Side-chain substitutions in a minibinder against Imm1

The starting design is a helical minibinder of 81 residues, modelled against the immunity protein Imm1 from Nonomuraea.

Target: MPELTADAAKTFITRLEQNFEDAGDWNVQPTLMLITVFAGQDPNTPGTLGVTPVFPSDWISDGQLVADALAAAGPPMLCPLVPEELQVVAVAVAYEAKVLEDPNFGKDARLLYCGLADGTLVGAGRVRGDEANVKTYAPDHPHDTTPAAVRRLAMAVLGGL

Starting design: MSELKEMIIELVELFKEQYPEEYEELKEELKEEGMDIDDFIDEAEELLEGQKKVLKALGKEERKNPILFIRSLLKNVKRRR

Predicted structure:
Amino acid sequence: MPELTADAAKTFITRLEQNFEDAGDWNVQPTLMLITVFAGQDPNTPGTLGVTPVFPSDWISDGQLVADALAAAGPPMLCPLVPEELQVVAVAVAYEAKVLEDPNFGKDARLLYCGLADGTLVGAGRVRGDEANVKTYAPDHPHDTTPAAVRRLAMAVLGGL
Amino acid sequence: MSELKEMIIELVELFKEQYPEEYEELKEELKEEGMDIDDFIDEAEELLEGQKKVLKALGKEERKNPILFIRSLLKNVKRRR
């Protein structure tokens, strides 16, 4: 079965981030998502991907840091959530953080990270009120704790399926 | 009726319209669990509690592929029982 490519993931994550922006809401709960297809479908064909949020009670406690919750997650937690007829092709997280650098210090940002089987990470970021920036990161890129946790989790889930 | 529940009802109705045979299969699977569609919608609302904003953002993708979303919901409703 073909793997989801970085280019297709980038297109998907760009659209997904825009959907969050179009909904217009901030102060949204951190969201862990399984990106799926019907088993046997090419995930790179337009229109095949599904998105299922992981229910908060399964992965994150109130007040828990997103990176810590992701580090504690893994295949034993996530694989039972997936119907037999579906296959996970990426693992993604959406969350909000305060910007810690000028000129946007103290502003809200939306961050999405999507991890692929080979350790590639597609990231989207938007400071509230600004345009989104979407980037693809090579598997050996030195990430901060949250995107590193997404990469680890995606490799574990997609490699162990 | 809550906005979250209305969103779930809309997705189930879209699923029924686009995938009528799969909708009948869903009803049979639920019946084996002692449930009807209204029970399924109530359980889904409970699973998605507090995630109205998330579902609102994801809804465009879910409306494109309601069968994938509904199958995932069914799995999780059954898992919690």

Binder helix 4 lies along the target's Phe12 to Val28 stretch and reaches Val51 and Pro53. Helix 5 crosses strand residues Phe38 and Thr52 and extends to Asp58 and the Pro80 to Leu86 segment, while helices 3 and 5 both meet the target's Phe55. All structures and binding effects described here are computational predictions, not measurements. Substitutions are always in the binder, and the residues they contact belong to the target.

Trial 1. R79K replaces an arginine in helix 5 that forms a salt bridge with Asp58 and rests against Pro80 and Leu81. Predicted binding is essentially unchanged, and Arg79 stays. Lysine keeps the bridge and the Leu81 contact, suggesting that either positive side chain serves.

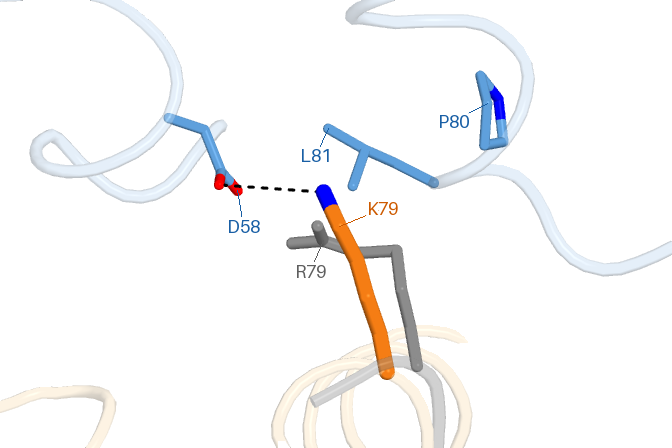
R79K beside target Asp58, Pro80 and Leu81, with the old side chain gray, the new one orange and target residues blue, as in every close-up. In every panel, a dashed line is a polar contact in that particular model; the text goes by what most predictions agree on, which may be fewer bonds.

Trial 2. K56I exchanges a helix 4 lysine that touches Ala23 and pairs with Asp25. The variant is expected to be a much weaker binder and is dropped. Isoleucine still meets Ala23 but cannot form the salt bridge, the likely cause of the loss.

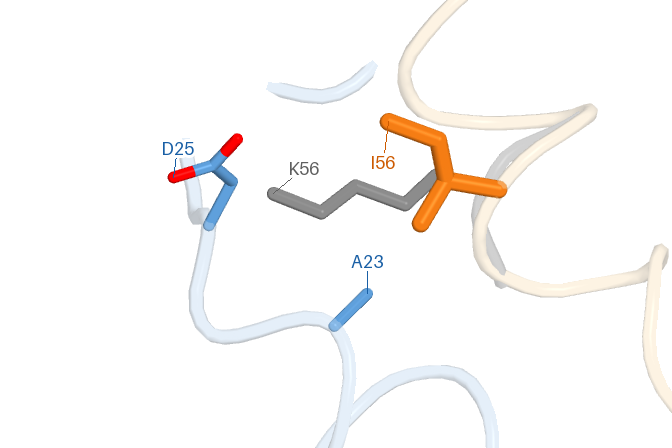
K56I with target Ala23 and Asp25.

Trial 3. L47W enlarges a helix 3 leucine lying against Phe55. Predicted binding is weaker, so leucine remains. Tryptophan also contacts Phe55, but binder Leu58 loses Phe20 and binder Arg71 loses its bridge to Glu85. The bulky ring may shift how the binder sits.

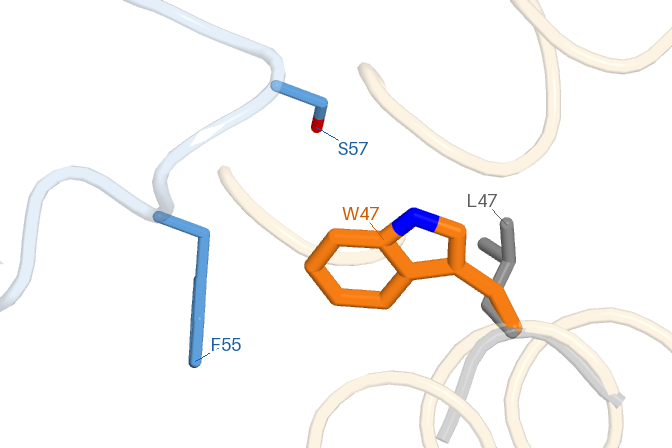
L47W with target Phe55 and Ser57, the old binder laid onto the new pose.

Trial 4. S72T adds a methyl group to a helix 5 serine that touches Thr52 and hydrogen-bonds to it. Predicted binding is stronger, and this becomes the working design. Threonine loses the hydrogen bond but contacts both Thr52 and Pro83, while binder Leu58 gains Leu16. The methyl probably fills space beside the proline.

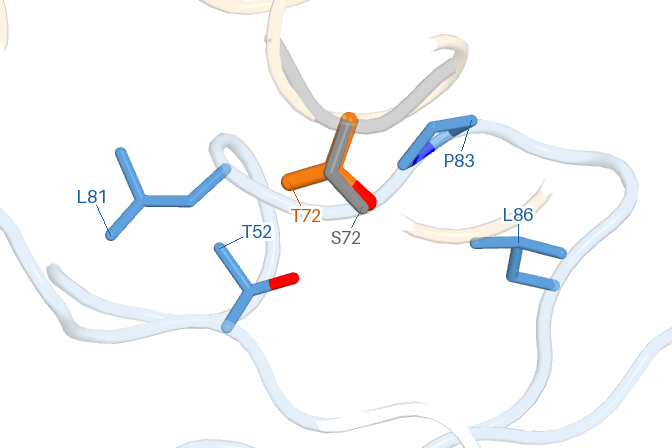
S72T with target Thr52, Leu81, Pro83 and Leu86.

Trial 5. F69L shrinks a helix 5 phenylalanine that only grazes Val51. Predicted binding is much weaker, and the substitution is discarded. Leucine makes no persistent target contact, and the distant binder Lys56 loses its hold on Ala23 and Asp25. The ring may support the arrangement of the binder's helices, since its own target contact hardly explains the result.

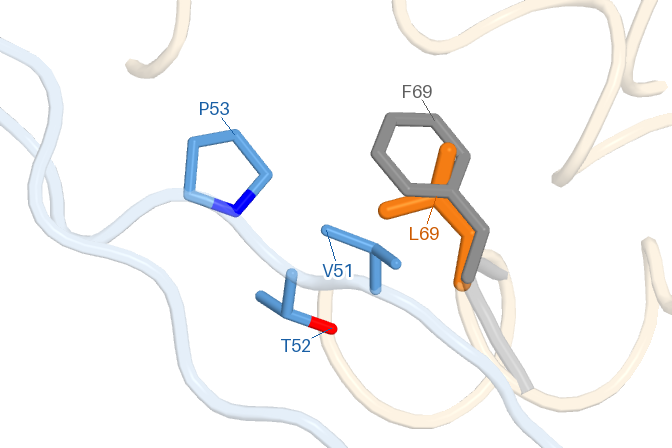
F69L with target Val51, Thr52 and Pro53.

Trial 6. K64L removes a positive charge in helix 4 that sits near the similarly charged Arg15. A much weaker binder is expected, so Lys64 is retained. Leucine merely brushes Val51 and Pro53, and binder Lys56, Leu58 and Glu61 lose contacts with Ala23, Leu16 and Asn19, respectively. Any relief of repulsion seems outweighed by a disturbance along the helix.

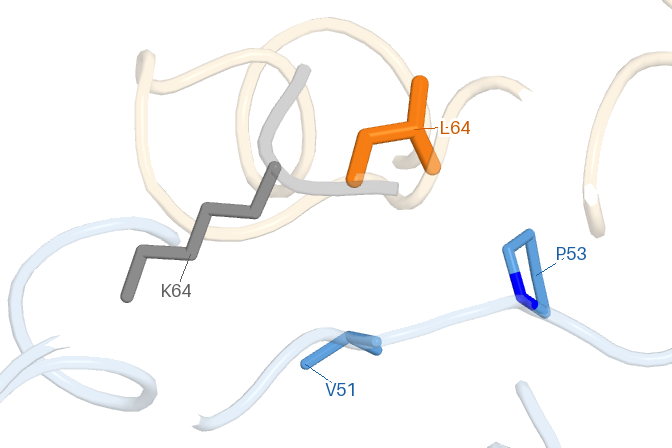
K64L with target Val51 and Pro53, the old binder laid onto the new pose.

Trial 7. K53L replaces a helix 4 lysine that lies against Asp25 and Val28 and hydrogen-bonds to the backbone of Trp26 and Asn27. Predicted binding is far weaker, and the working design stands. Leucine touches Ala23 and Val28, and neighboring contacts rearrange. It has no amino group to offer the loop's backbone, which probably accounts for the decline.

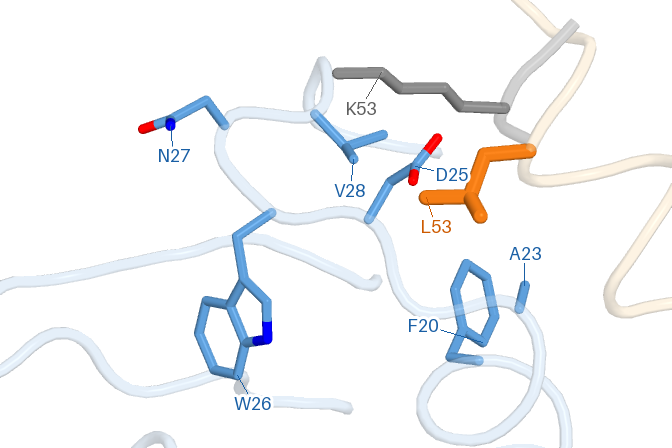
K53L with target Phe20, Ala23, Asp25, Trp26, Asn27 and Val28.

Trial 8. A57T puts a larger, branched residue in place of a helix 4 alanine resting on Phe20. This variant is expected to be a much weaker binder and is set aside. Threonine touches Asn19 as well as Phe20, but binder Lys53 loses its bond to the Asn27 backbone. The site appears too tight for the added bulk.

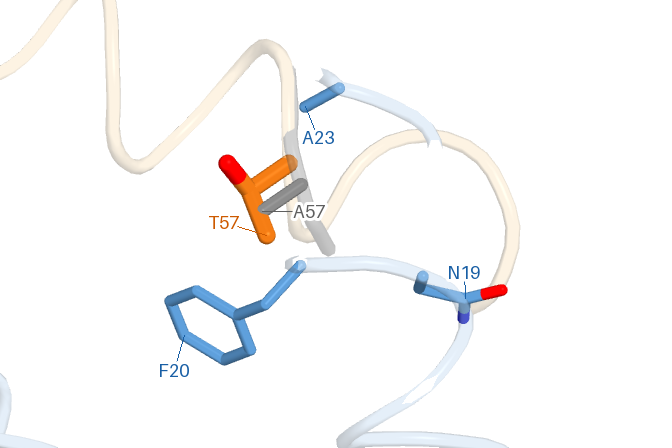
A57T with target Asn19, Phe20 and Ala23.

Trial 9. F69E puts a charge in place of the phenylalanine that skims Val51. Predicted binding is weaker, and Phe69 stays. Glutamate finds no lasting partner, while binder Leu58 loses Leu16, Glu61 loses Val51 and Asn65 loses its bond to the Gly47 backbone. As with leucine, the losses fall elsewhere, consistent with a structural role for the ring.

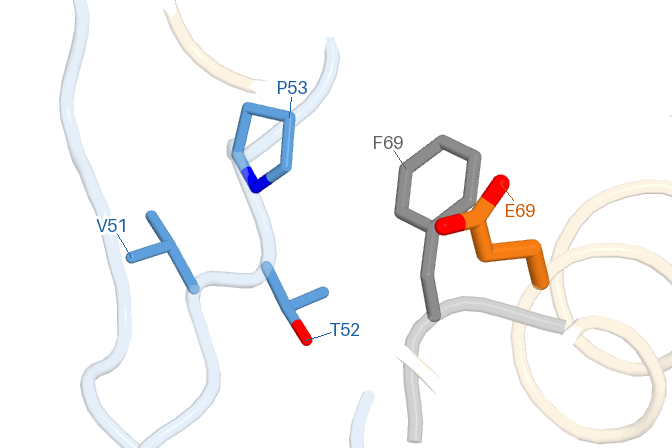
F69E with target Val51, Thr52 and Pro53.

Trial 10. L58I reshapes a helix 4 leucine nestled among Leu16, Phe20, Met33, Val51 and Pro53. Predicted binding is about the same, and leucine is kept. Isoleucine retains Phe20, Val51 and Pro53, and binder Glu62 gains a hydrogen bond to the Val51 backbone. This hydrophobic patch seems to tolerate either shape.

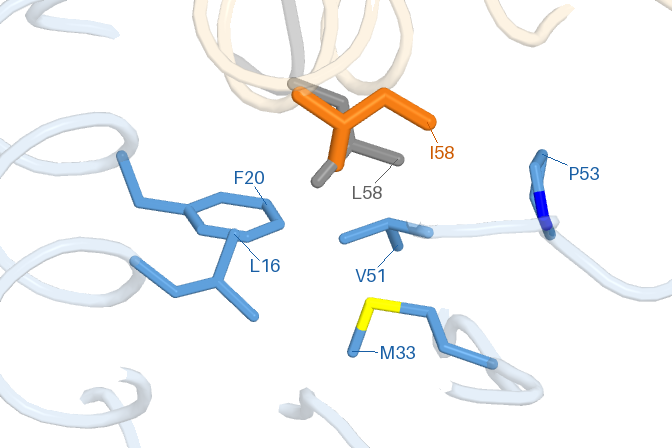
L58I with target Leu16, Phe20, Met33, Val51 and Pro53.

Trial 11. R79E reverses the charge of the arginine that pairs with Asp58 and touches Leu81. The result is expected to be a weaker binder and is not adopted. Glutamate loses both contacts and only just reaches Pro80. Given that lysine was tolerated, positive charge facing Asp58 is probably what counts.

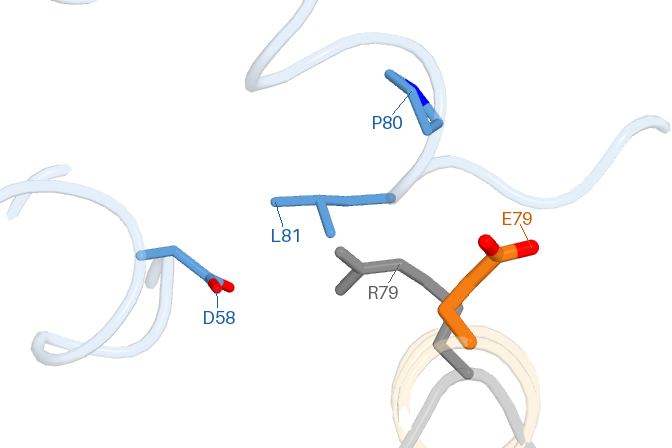
R79E with target Asp58, Pro80 and Leu81.

Trial 12. E61Q neutralizes a helix 4 glutamate that contacts Phe12 and Val51, forms a salt bridge with Arg15 and hydrogen-bonds to Asn19. Predicted binding is little changed, so Glu61 remains. Glutamine gives up Arg15 and Asn19 but keeps the hydrophobic contacts and bonds to the Leu49 backbone, which may compensate.

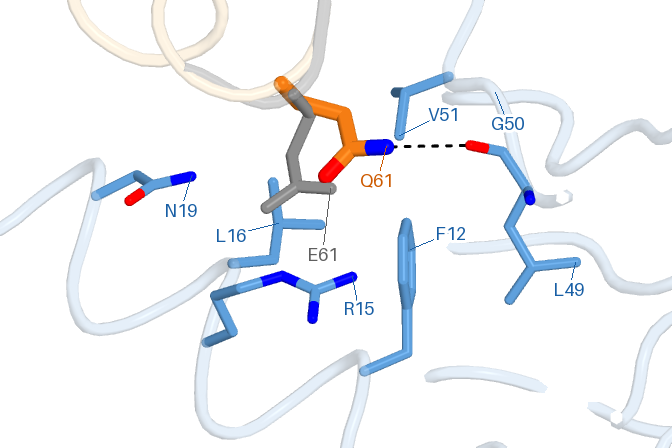
E61Q with target Phe12, Arg15, Leu16, Asn19, Leu49, Gly50 and Val51.

Trial 13. E62Y swaps a helix 4 glutamate in marginal contact with Val51, Thr52 and Pro53 for an aromatic residue. A stronger binder is expected, and Tyr62 joins Thr72 in the working design. The ring settles against Val51 and Pro53, taking over from binder Leu58, and binder Gln51 gains a hydrogen bond to Gln29. This nonpolar surface likely suits a ring better than a carboxylate.

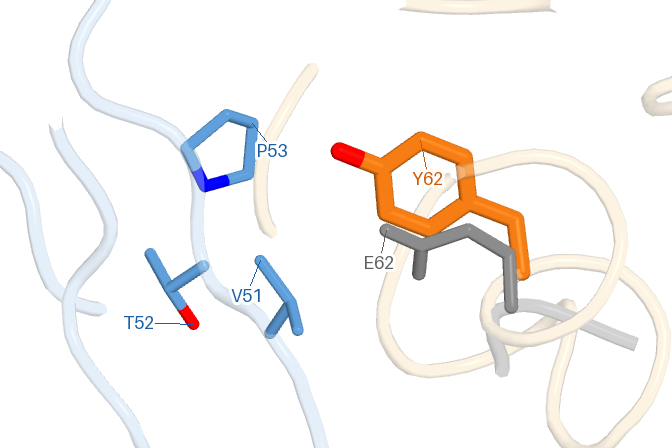
E62Y with target Val51, Thr52 and Pro53.

Trial 14. I67E introduces an acidic residue where a helix 5 isoleucine touches Phe38. Predicted binding is stronger, and Glu67 is carried forward. Glutamate keeps the Phe38 contact, while binder Leu68 meets Gly50, Arg71 lies against Glu85 and Thr72 hydrogen-bonds to Thr52. Its own contact does not explain the gain, but it may steady the helix by pairing with binder Arg71, about a turn away.

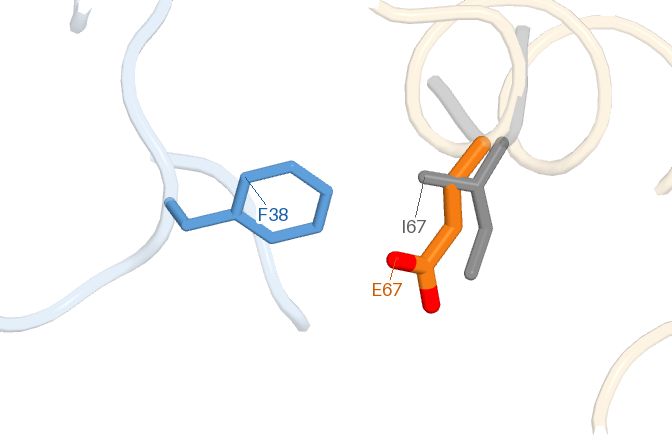
I67E with target Phe38.

Trial 15. K53L is now made in the design carrying Tyr62 and Glu67, where the lysine still touches Asp25 and Val28 and bonds to the Trp26 and Asn27 backbone. Predicted binding is again much weaker, and lysine stays. Leucine keeps Asp25 and Val28 but forms no hydrogen bonds, while binder Leu58 loses Met33 and Glu61 loses Phe12 and Leu16. The missing backbone bonds are common to both trials and are the likeliest cause.

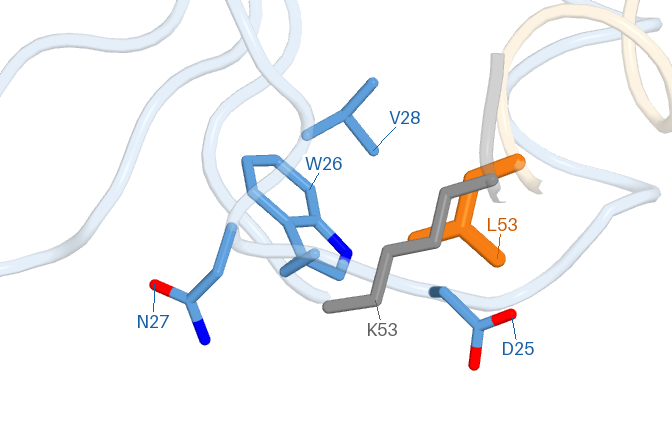
K53L with target Asp25, Trp26, Asn27 and Val28.

Trial 16. R71M removes the charge from a helix 5 arginine that lies along Pro83 and Glu85 and forms a salt bridge with the latter. Predicted binding holds roughly level, and Arg71 is kept. Methionine touches Pro83, Glu85 and also Phe38, so nonpolar contact may offset the lost bridge.

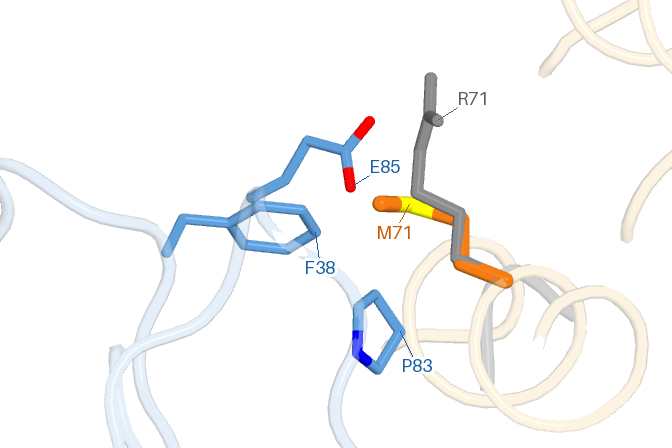
R71M with target Phe38, Pro83 and Glu85.

The best design overall combines S72T, E62Y and I67E. It is expected to be a much stronger binder than the starting design, and its interface is predicted with confidence.

Final design: MSELKEMIIELVELFKEQYPEEYEELKEELKEEGMDIDDFIDEAEELLEGQKKVLKALGKEYRKNPELFIRTLLKNVKRRR

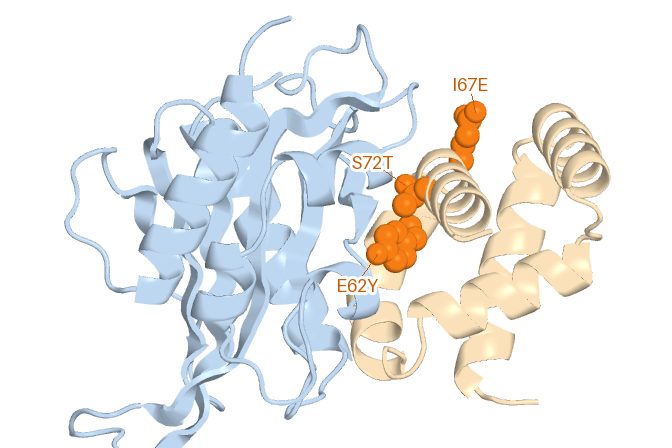
The final complex, with the target pale blue, the binder pale orange and the side chains that differ from the start as orange spheres.

Against this target, the predictions favor positive side chains facing the acidic loop and helix: Lys53 to bond with the Trp26 and Asn27 backbone, Lys56 to pair with Asp25, and arginine or lysine at binder position 79 for Asp58. Between these anchors they favor closely fitted side chains, namely a small Ala57 against Phe20, leucine or isoleucine at 58, Tyr62 over Val51 and Pro53, Thr72 beside Thr52, and Leu47 against Phe55. Glutamate is preferred to isoleucine at binder position 67, while the salt bridges from positions 61 and 71 appear replaceable by other contacts.

The predictions disfavor aliphatic replacements for the binder's Lys53, Lys56 and Lys64, a negative charge at 79, and added bulk at 47 or 57. They also favor keeping binder Phe69, which seems to matter despite making little contact with the target.